# A helical minibinder against a DUF6916 domain

A phenylalanine lay in one of the target's loops, offering an aromatic surface among prolines and polar side chains. That loop and a set of strands formed the binding site on a DUF6916 domain-containing protein from Methylobacter.

Target sequence: MNLSLEQASPLVGTNFTIHTQAGLIDLQLIDVAELPRRNIPEQFRTPLSLVFTGPPDILLLQDIYLVEHAELGQHQWLMGPILSINPGVNDNKLYYEIMFA

Starting minibinder: MSEEREIFFEIFNRLYEKFSPYLDKGQKKALESMKKQLAESGNSEEGIELLIQFFTRIWVKNGIDDEEAAEIFKLL

The two are predicted to dock like this:
Amino acid sequence: MNLSLEQASPLVGTNFTIHTQAGLIDLQLIDVAELPRRNIPEQFRTPLSLVFTGPPDILLLQDIYLVEHAELGQHQWLMGPILSINPGVNDNKLYYEIMFA
Amino acid sequence: MSEEREIFFEIFNRLYEKFSPYLDKGQKKALESMKKQLAESGNSEEGIELLIQFFTRIWVKNGIDDEEAAEIFKLL
Repeated sequence: MNLSLEQASPLVGTNFTIHTQAGLIDLQLIDVAELPRRNIPEQFRTPLSLVFTGPPDILLLQDIYLVEHAELGQHQWLMGPILSINPGVNDNKLYYEIMFA
Repeated sequence: MSEEREIFFEIFNRLYEKFSPYLDKGQKKALESMKKQLAESGNSEEGIELLIQFFTRIWVKNGIDDEEAAEIFKLL
């Protein structure tokens, strides 16, 4: 499933369940934005970034995860850790990104 | 191995060569895992979409501007 900005924006604030080898982990979607194309080939869509927060004591490395959402169902998506979007603020959270392209 | 899969893995290897200067160890490991999964699944549409997402992210985050890399990327 390749989400649009219009499909993802209403989901900000909701939880996504990530299936891991250690069990289920809930992440909260906190931001949805289209990114500048940066001269990617024209055949590819404008990238859409979904940013999530998760618990500070569990680190998910970049990988393909089975991701579940009440409104979207189950999908295998590439997700990886990113730096906090609030630099200089220790909010005791880990940050992740899924990018649709 | 089918001819389509052989052509795909040649494209994959050319992409890897072009993008490798921008990848850290974890990203390289994730990419090798994706390559293995595609080999096992017969180059599924879902697997190809994940590769496009992977390389697009690297492209955008690093501001890549390389005409040869773009030509190879278009082959996905």

All structures and outcomes here came from prediction, and none was confirmed by experiment. Each variant carried swaps in the binder and was compared with the template, the best design up to that point.

## Helices 4 and 2 of the binder

The first variant combined F73Y and K74P in helix 4. Phe73 had rested against the target's Pro41 and Phe44, while Lys74 met Pro41 and Gln43 and made a backbone hydrogen bond to the latter. The pair came out far behind in the prediction. Both new residues kept their neighbors, but the hydrogen bond to Gln43 disappeared. Proline may have distorted the helix, or tyrosine's hydroxyl may have suited the nonpolar patch poorly; the effects could not be separated.

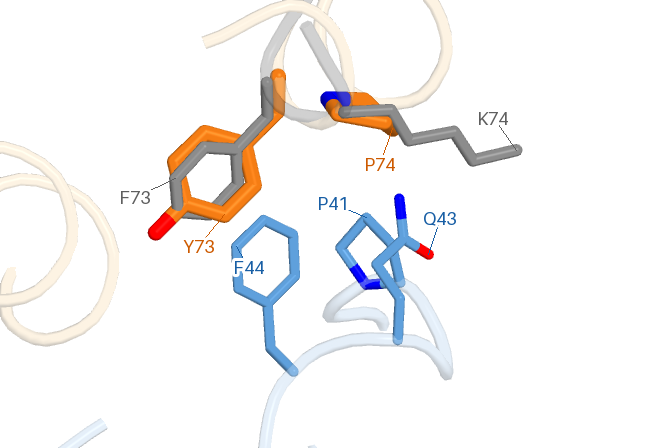
F73Y and K74P beside Pro41, Gln43 and Phe44, with old side chains in gray, new ones in orange and target residues in blue. Each close-up shows one of several predicted models, with close polar atoms joined by dashes; the text goes by what most predictions agree on, which may be fewer bonds.

In helix 2, S33K replaced a serine with no consistent target contact. Predicted affinity increased, and this variant became the template. Lys33 formed a salt bridge with the target's Asp63, probably because its long, positive side chain spanned a gap that serine could not.

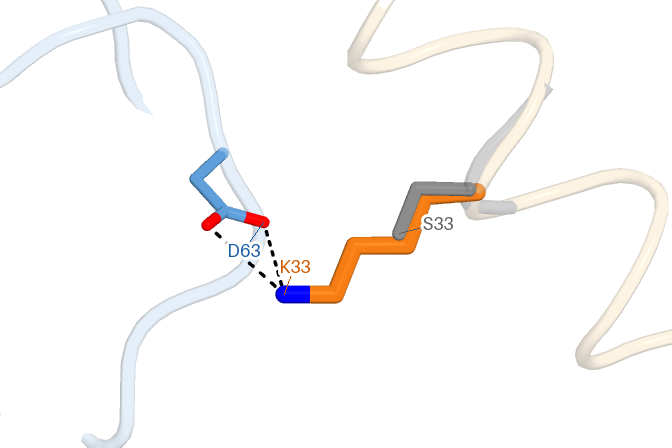
S33K with the target's Asp63.

Earlier in that helix, G26R replaced a glycine that just grazed the target's Gln62. It underperformed badly in silico. The arginine only brushed the target's Leu61, while the binder's Ala30 lost Gln62 and its Gln53 lost Phe100 and Ala101. In this template, the large side chain apparently unsettled existing contacts without finding a good partner.

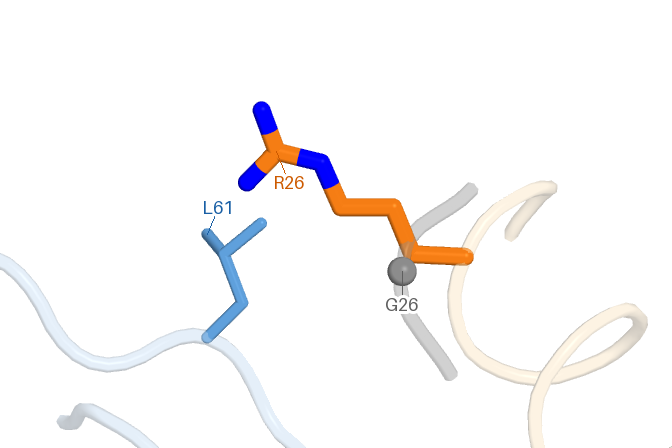
G26R near the target's Leu61.

## The target's strands and the Arg38 loop

R57N altered helix 3, where Arg57 formed a salt bridge with the target's Glu97 and lay against Met99. The variant was far inferior by the score. Asn57 touched Leu78 and Met99 and hydrogen-bonded to the Met99 backbone, but the salt bridge was gone. The binder's Trp59 also lost its hydrogen bond to Arg38, and Thr56 left Pro47, so a wider shift of the helix may have been the real cost.

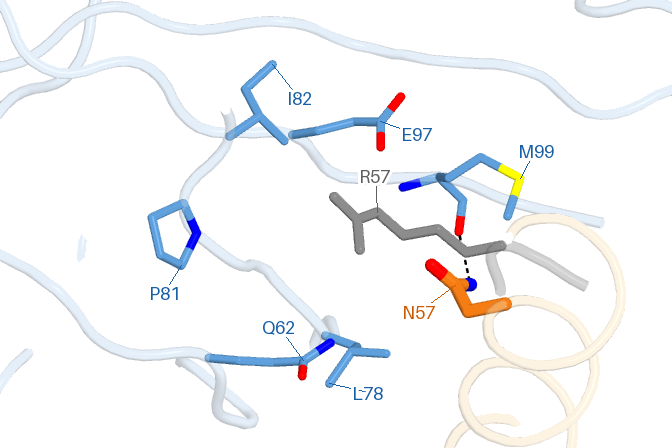
R57N among target residues including Leu78, Glu97 and Met99.

W59Y and V60H came together. Trp59 had lain along the target's Arg38, Asn39 and Ile40, and Val60 touched Met99; both hydrogen-bonded to Arg38. Predicted affinity fell steeply. The binder could not be placed reliably, leaving no new contacts to interpret. A smaller ring at 59 or a more polar residue at 60 could have been responsible.

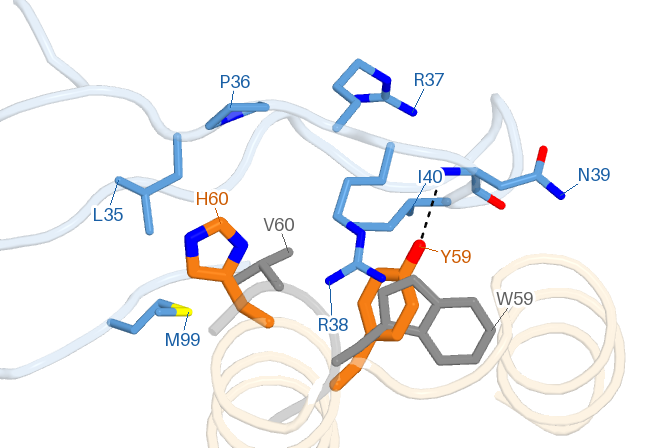
W59Y and V60H with target residues including Arg38, Asn39, Ile40 and Met99.

F73P removed the aromatic ring that met the target's Pro41 and Phe44. This variant came out far behind in the prediction, again with an uncertain binding position. Proline offers less nonpolar surface and lacks the backbone NH that a helix uses, so it plausibly harmed both contact and fold.

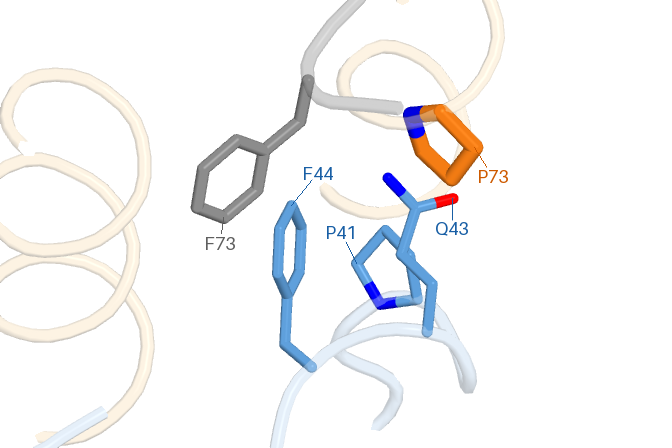
F73P, laid onto the earlier design's pose, beside the target's Pro41, Gln43 and Phe44.

## Around the target's Gln62, Leu78 and Glu97

A30V enlarged a helix 2 alanine that sat against the target's Gln62. It outperformed the template in silico and was carried forward with Lys33. Valine kept the same partner, and its extra methyl groups may have filled the space more snugly, although the binder's Thr56 lost contact with Ile40.

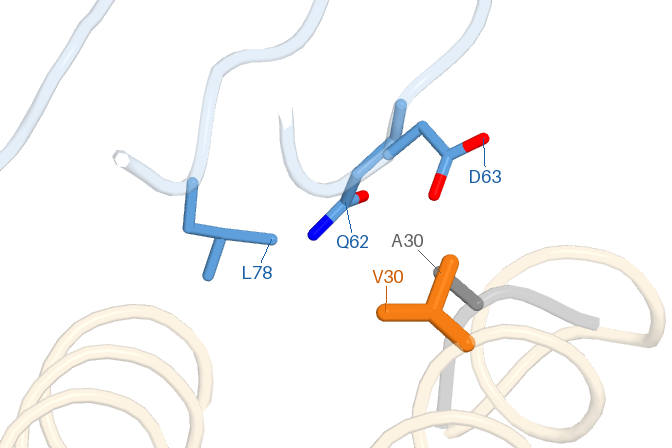
A30V near the target's Gln62, Asp63 and Leu78.

F54T was paired with A70S. Phe54 in helix 3 had covered the target's Leu78, whereas Ala70 in helix 4 only skimmed Pro41. By the score, the pair was much inferior, and no dependable arrangement of the complex emerged. Both swaps put a hydroxyl near a nonpolar target residue. Losing the large ring seemed the likelier problem, but neither swap was tested alone.

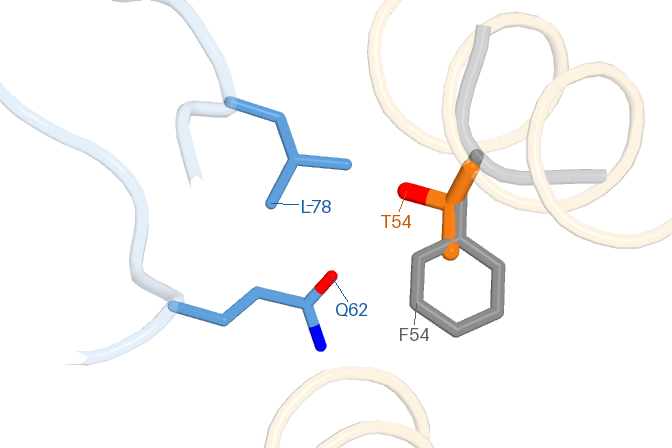
F54T near the target's Gln62 and Leu78.

R57S returned to the arginine that engaged the target's Glu97 and Met99. Predicted affinity was essentially unchanged, and the template kept Arg57. Serine retained the Met99 contact without the salt bridge. That bridge therefore looked dispensable here, and its loss alone was a poor explanation for R57N, though the two swaps were made on different templates.

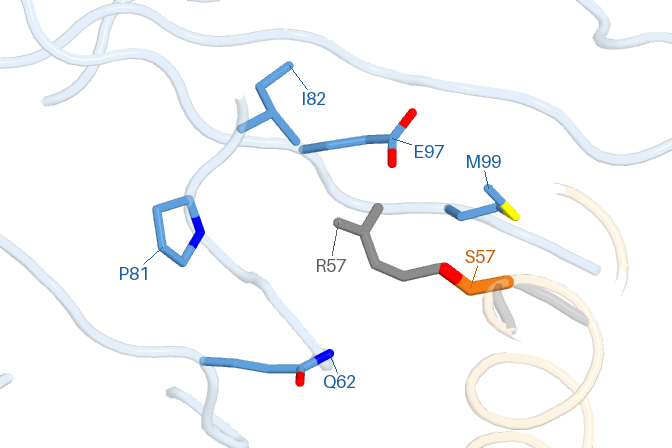
R57S among target residues including Glu97 and Met99.

## The target's Asn39, Pro41 and Leu61 to Ile64

D65R reversed the charge of a binder loop residue that hydrogen-bonded to the target's Asn39. The variant came out level in the prediction and was not kept. Arg65 made only glancing contact with Asn39, suggesting that the hydrogen bond had contributed little.

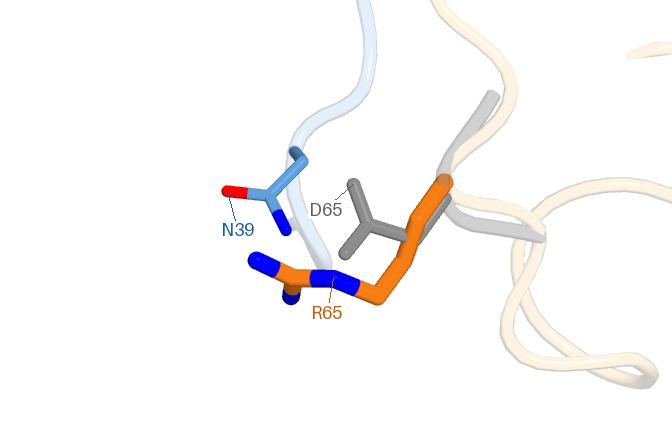
D65R beside the target's Asn39.

G26R reappeared, now with A70F. In this template Gly26 had no consistent partner, and Ala70 lightly touched the target's Pro41. The combination was superior by the score and became the template. Arg26 lay against Leu61 and Gln62, hydrogen-bonded to the Gln62 backbone and formed a salt bridge with Asp63. Phe70 settled against Pro41, a pairing that often suits aromatic rings.

Neither swap could claim the gain alone. Since G26R had fared badly before, its value apparently depended on context, perhaps on Phe70 or on the Val30 acquired in between.

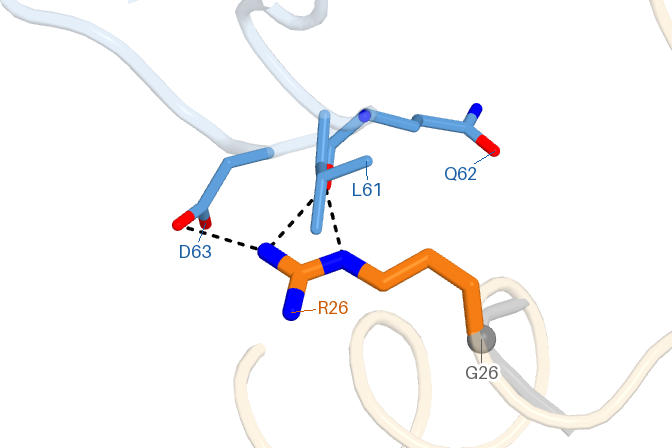
G26R with the target's Leu61, Gln62 and Asp63.

L50I changed the branching of a helix 3 leucine that touched the target's Ile64 and Trp77. It performed about equally in silico, so Leu50 stayed. Isoleucine kept Ile64 but lost Trp77, suggesting some tolerance for shape as long as the side chain remained nonpolar.

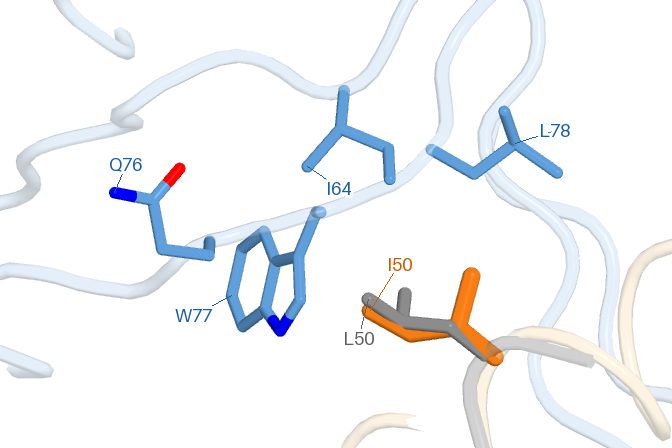
L50I near target residues including Ile64, Trp77 and Leu78.

## The target's Phe44 and its loop

L76E put a charge on the binder's terminal residue, a leucine in faint contact with the target's Phe44. Predicted affinity decreased sharply. Glu76 found no stable partner, and elsewhere the binder's Leu50 lost Trp77 and Gln53 lost Phe100 and Ala101. So slight an original contact did not explain the drop; the leucine may have helped hold the binder's own helices together.

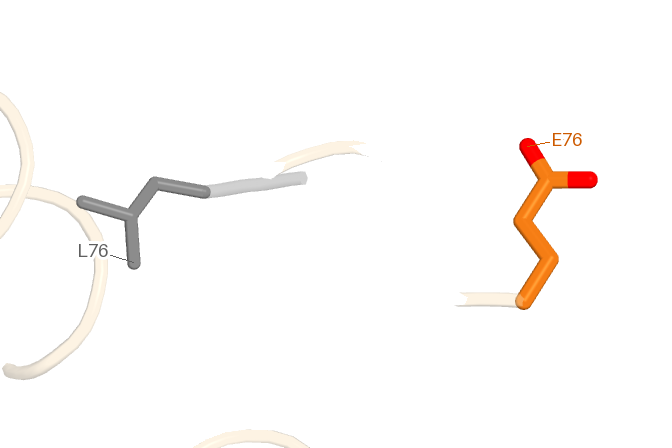
L76E, with the old binder laid onto the new pose and no target residue close enough to be drawn.

W59L replaced the tryptophan that lay against the target's Arg38 and Ile40 and hydrogen-bonded to the Arg38 backbone. It came out behind in the prediction. Leu59 made no lasting target contact, and the binder's Thr56 lost Ile40. Leucine is nonpolar, but it probably lacked the reach of the indole ring, and it has no side-chain NH to donate.

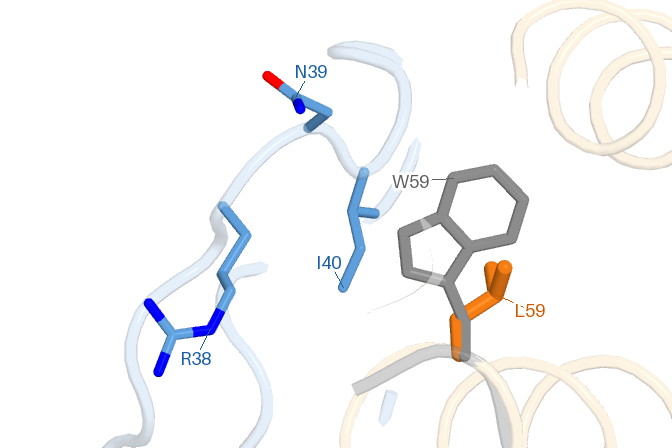
W59L beside the target's Arg38, Asn39 and Ile40.

I52L swapped one isomer for another in helix 3, where Ile52 met the target's Phe44. The variant underperformed in silico. Leu52 kept Phe44 and added Ala101, while the binder's Val60 lost Met99. The altered branching may have nudged the helix, though the contacts gave no clear explanation.

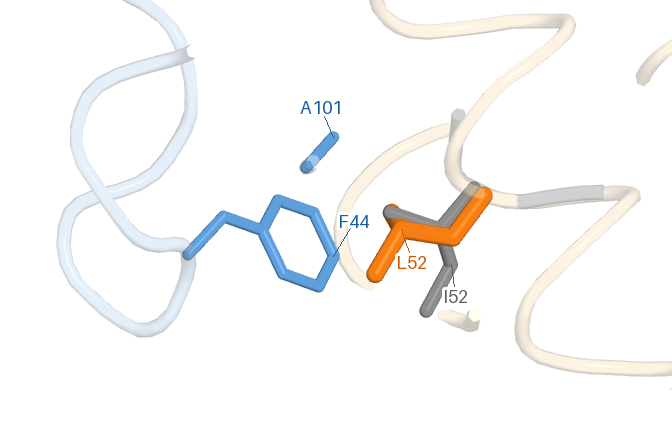
I52L with the target's Phe44 and Ala101.

F73A trimmed the ring that now touched the target's Ile40, Pro41 and Phe44. The result was far inferior by the score. Ala73 reached only Pro41, and the binder's Trp59 lost its hydrogen bond to Arg38. Because alanine favors helices, this result pointed to the missing ring itself, which could also have contributed to the F73P outcome.

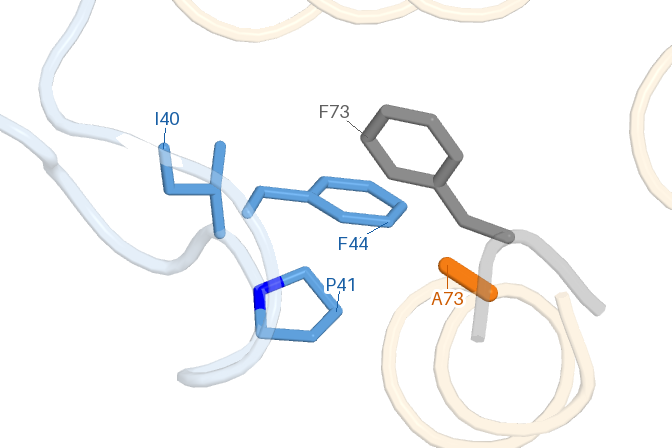
F73A beside the target's Ile40, Pro41 and Phe44.

## The whole interface

The best design carried S33K, A30V, G26R and A70F. It came out far ahead of the starting binder in the prediction, with a confidently modelled interface.

Final sequence: MSEEREIFFEIFNRLYEKFSPYLDKRQKKVLEKMKKQLAESGNSEEGIELLIQFFTRIWVKNGIDDEEAFEIFKLL

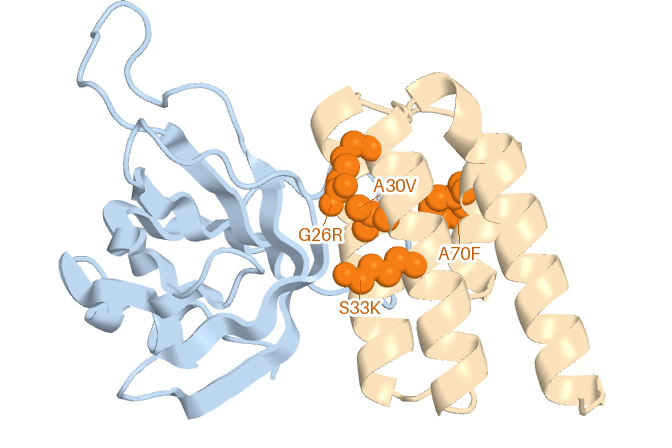
The final complex, with the target in pale blue, the binder in pale orange and side chains that differ from the start as orange spheres.

Along the target's loop from Arg38 to Phe44, the predictions favored large aromatic binder residues: Trp59 for surface and a backbone hydrogen bond, and Phe73 against Ile40, Pro41 and Phe44. Ile52 was preferred over leucine beside them. Near the target's Gln62 and Asp63, they favored a compact nonpolar Val30 and a long, positive Lys33. Arg26 and Phe70 were supported only as a pair.

Over the target's strands, the favored designs kept nonpolar binder residues at 50, 54 and 60, although the last two were changed only in double swaps. The binder's Arg57 and Lys61 both paired with Glu97, but serine was tolerated at 57, as was arginine at 65. The predictions argued against shrinking the binder's Trp59 or Phe73, putting proline in helix 4, placing asparagine at 57, or replacing Leu76 with glutamate.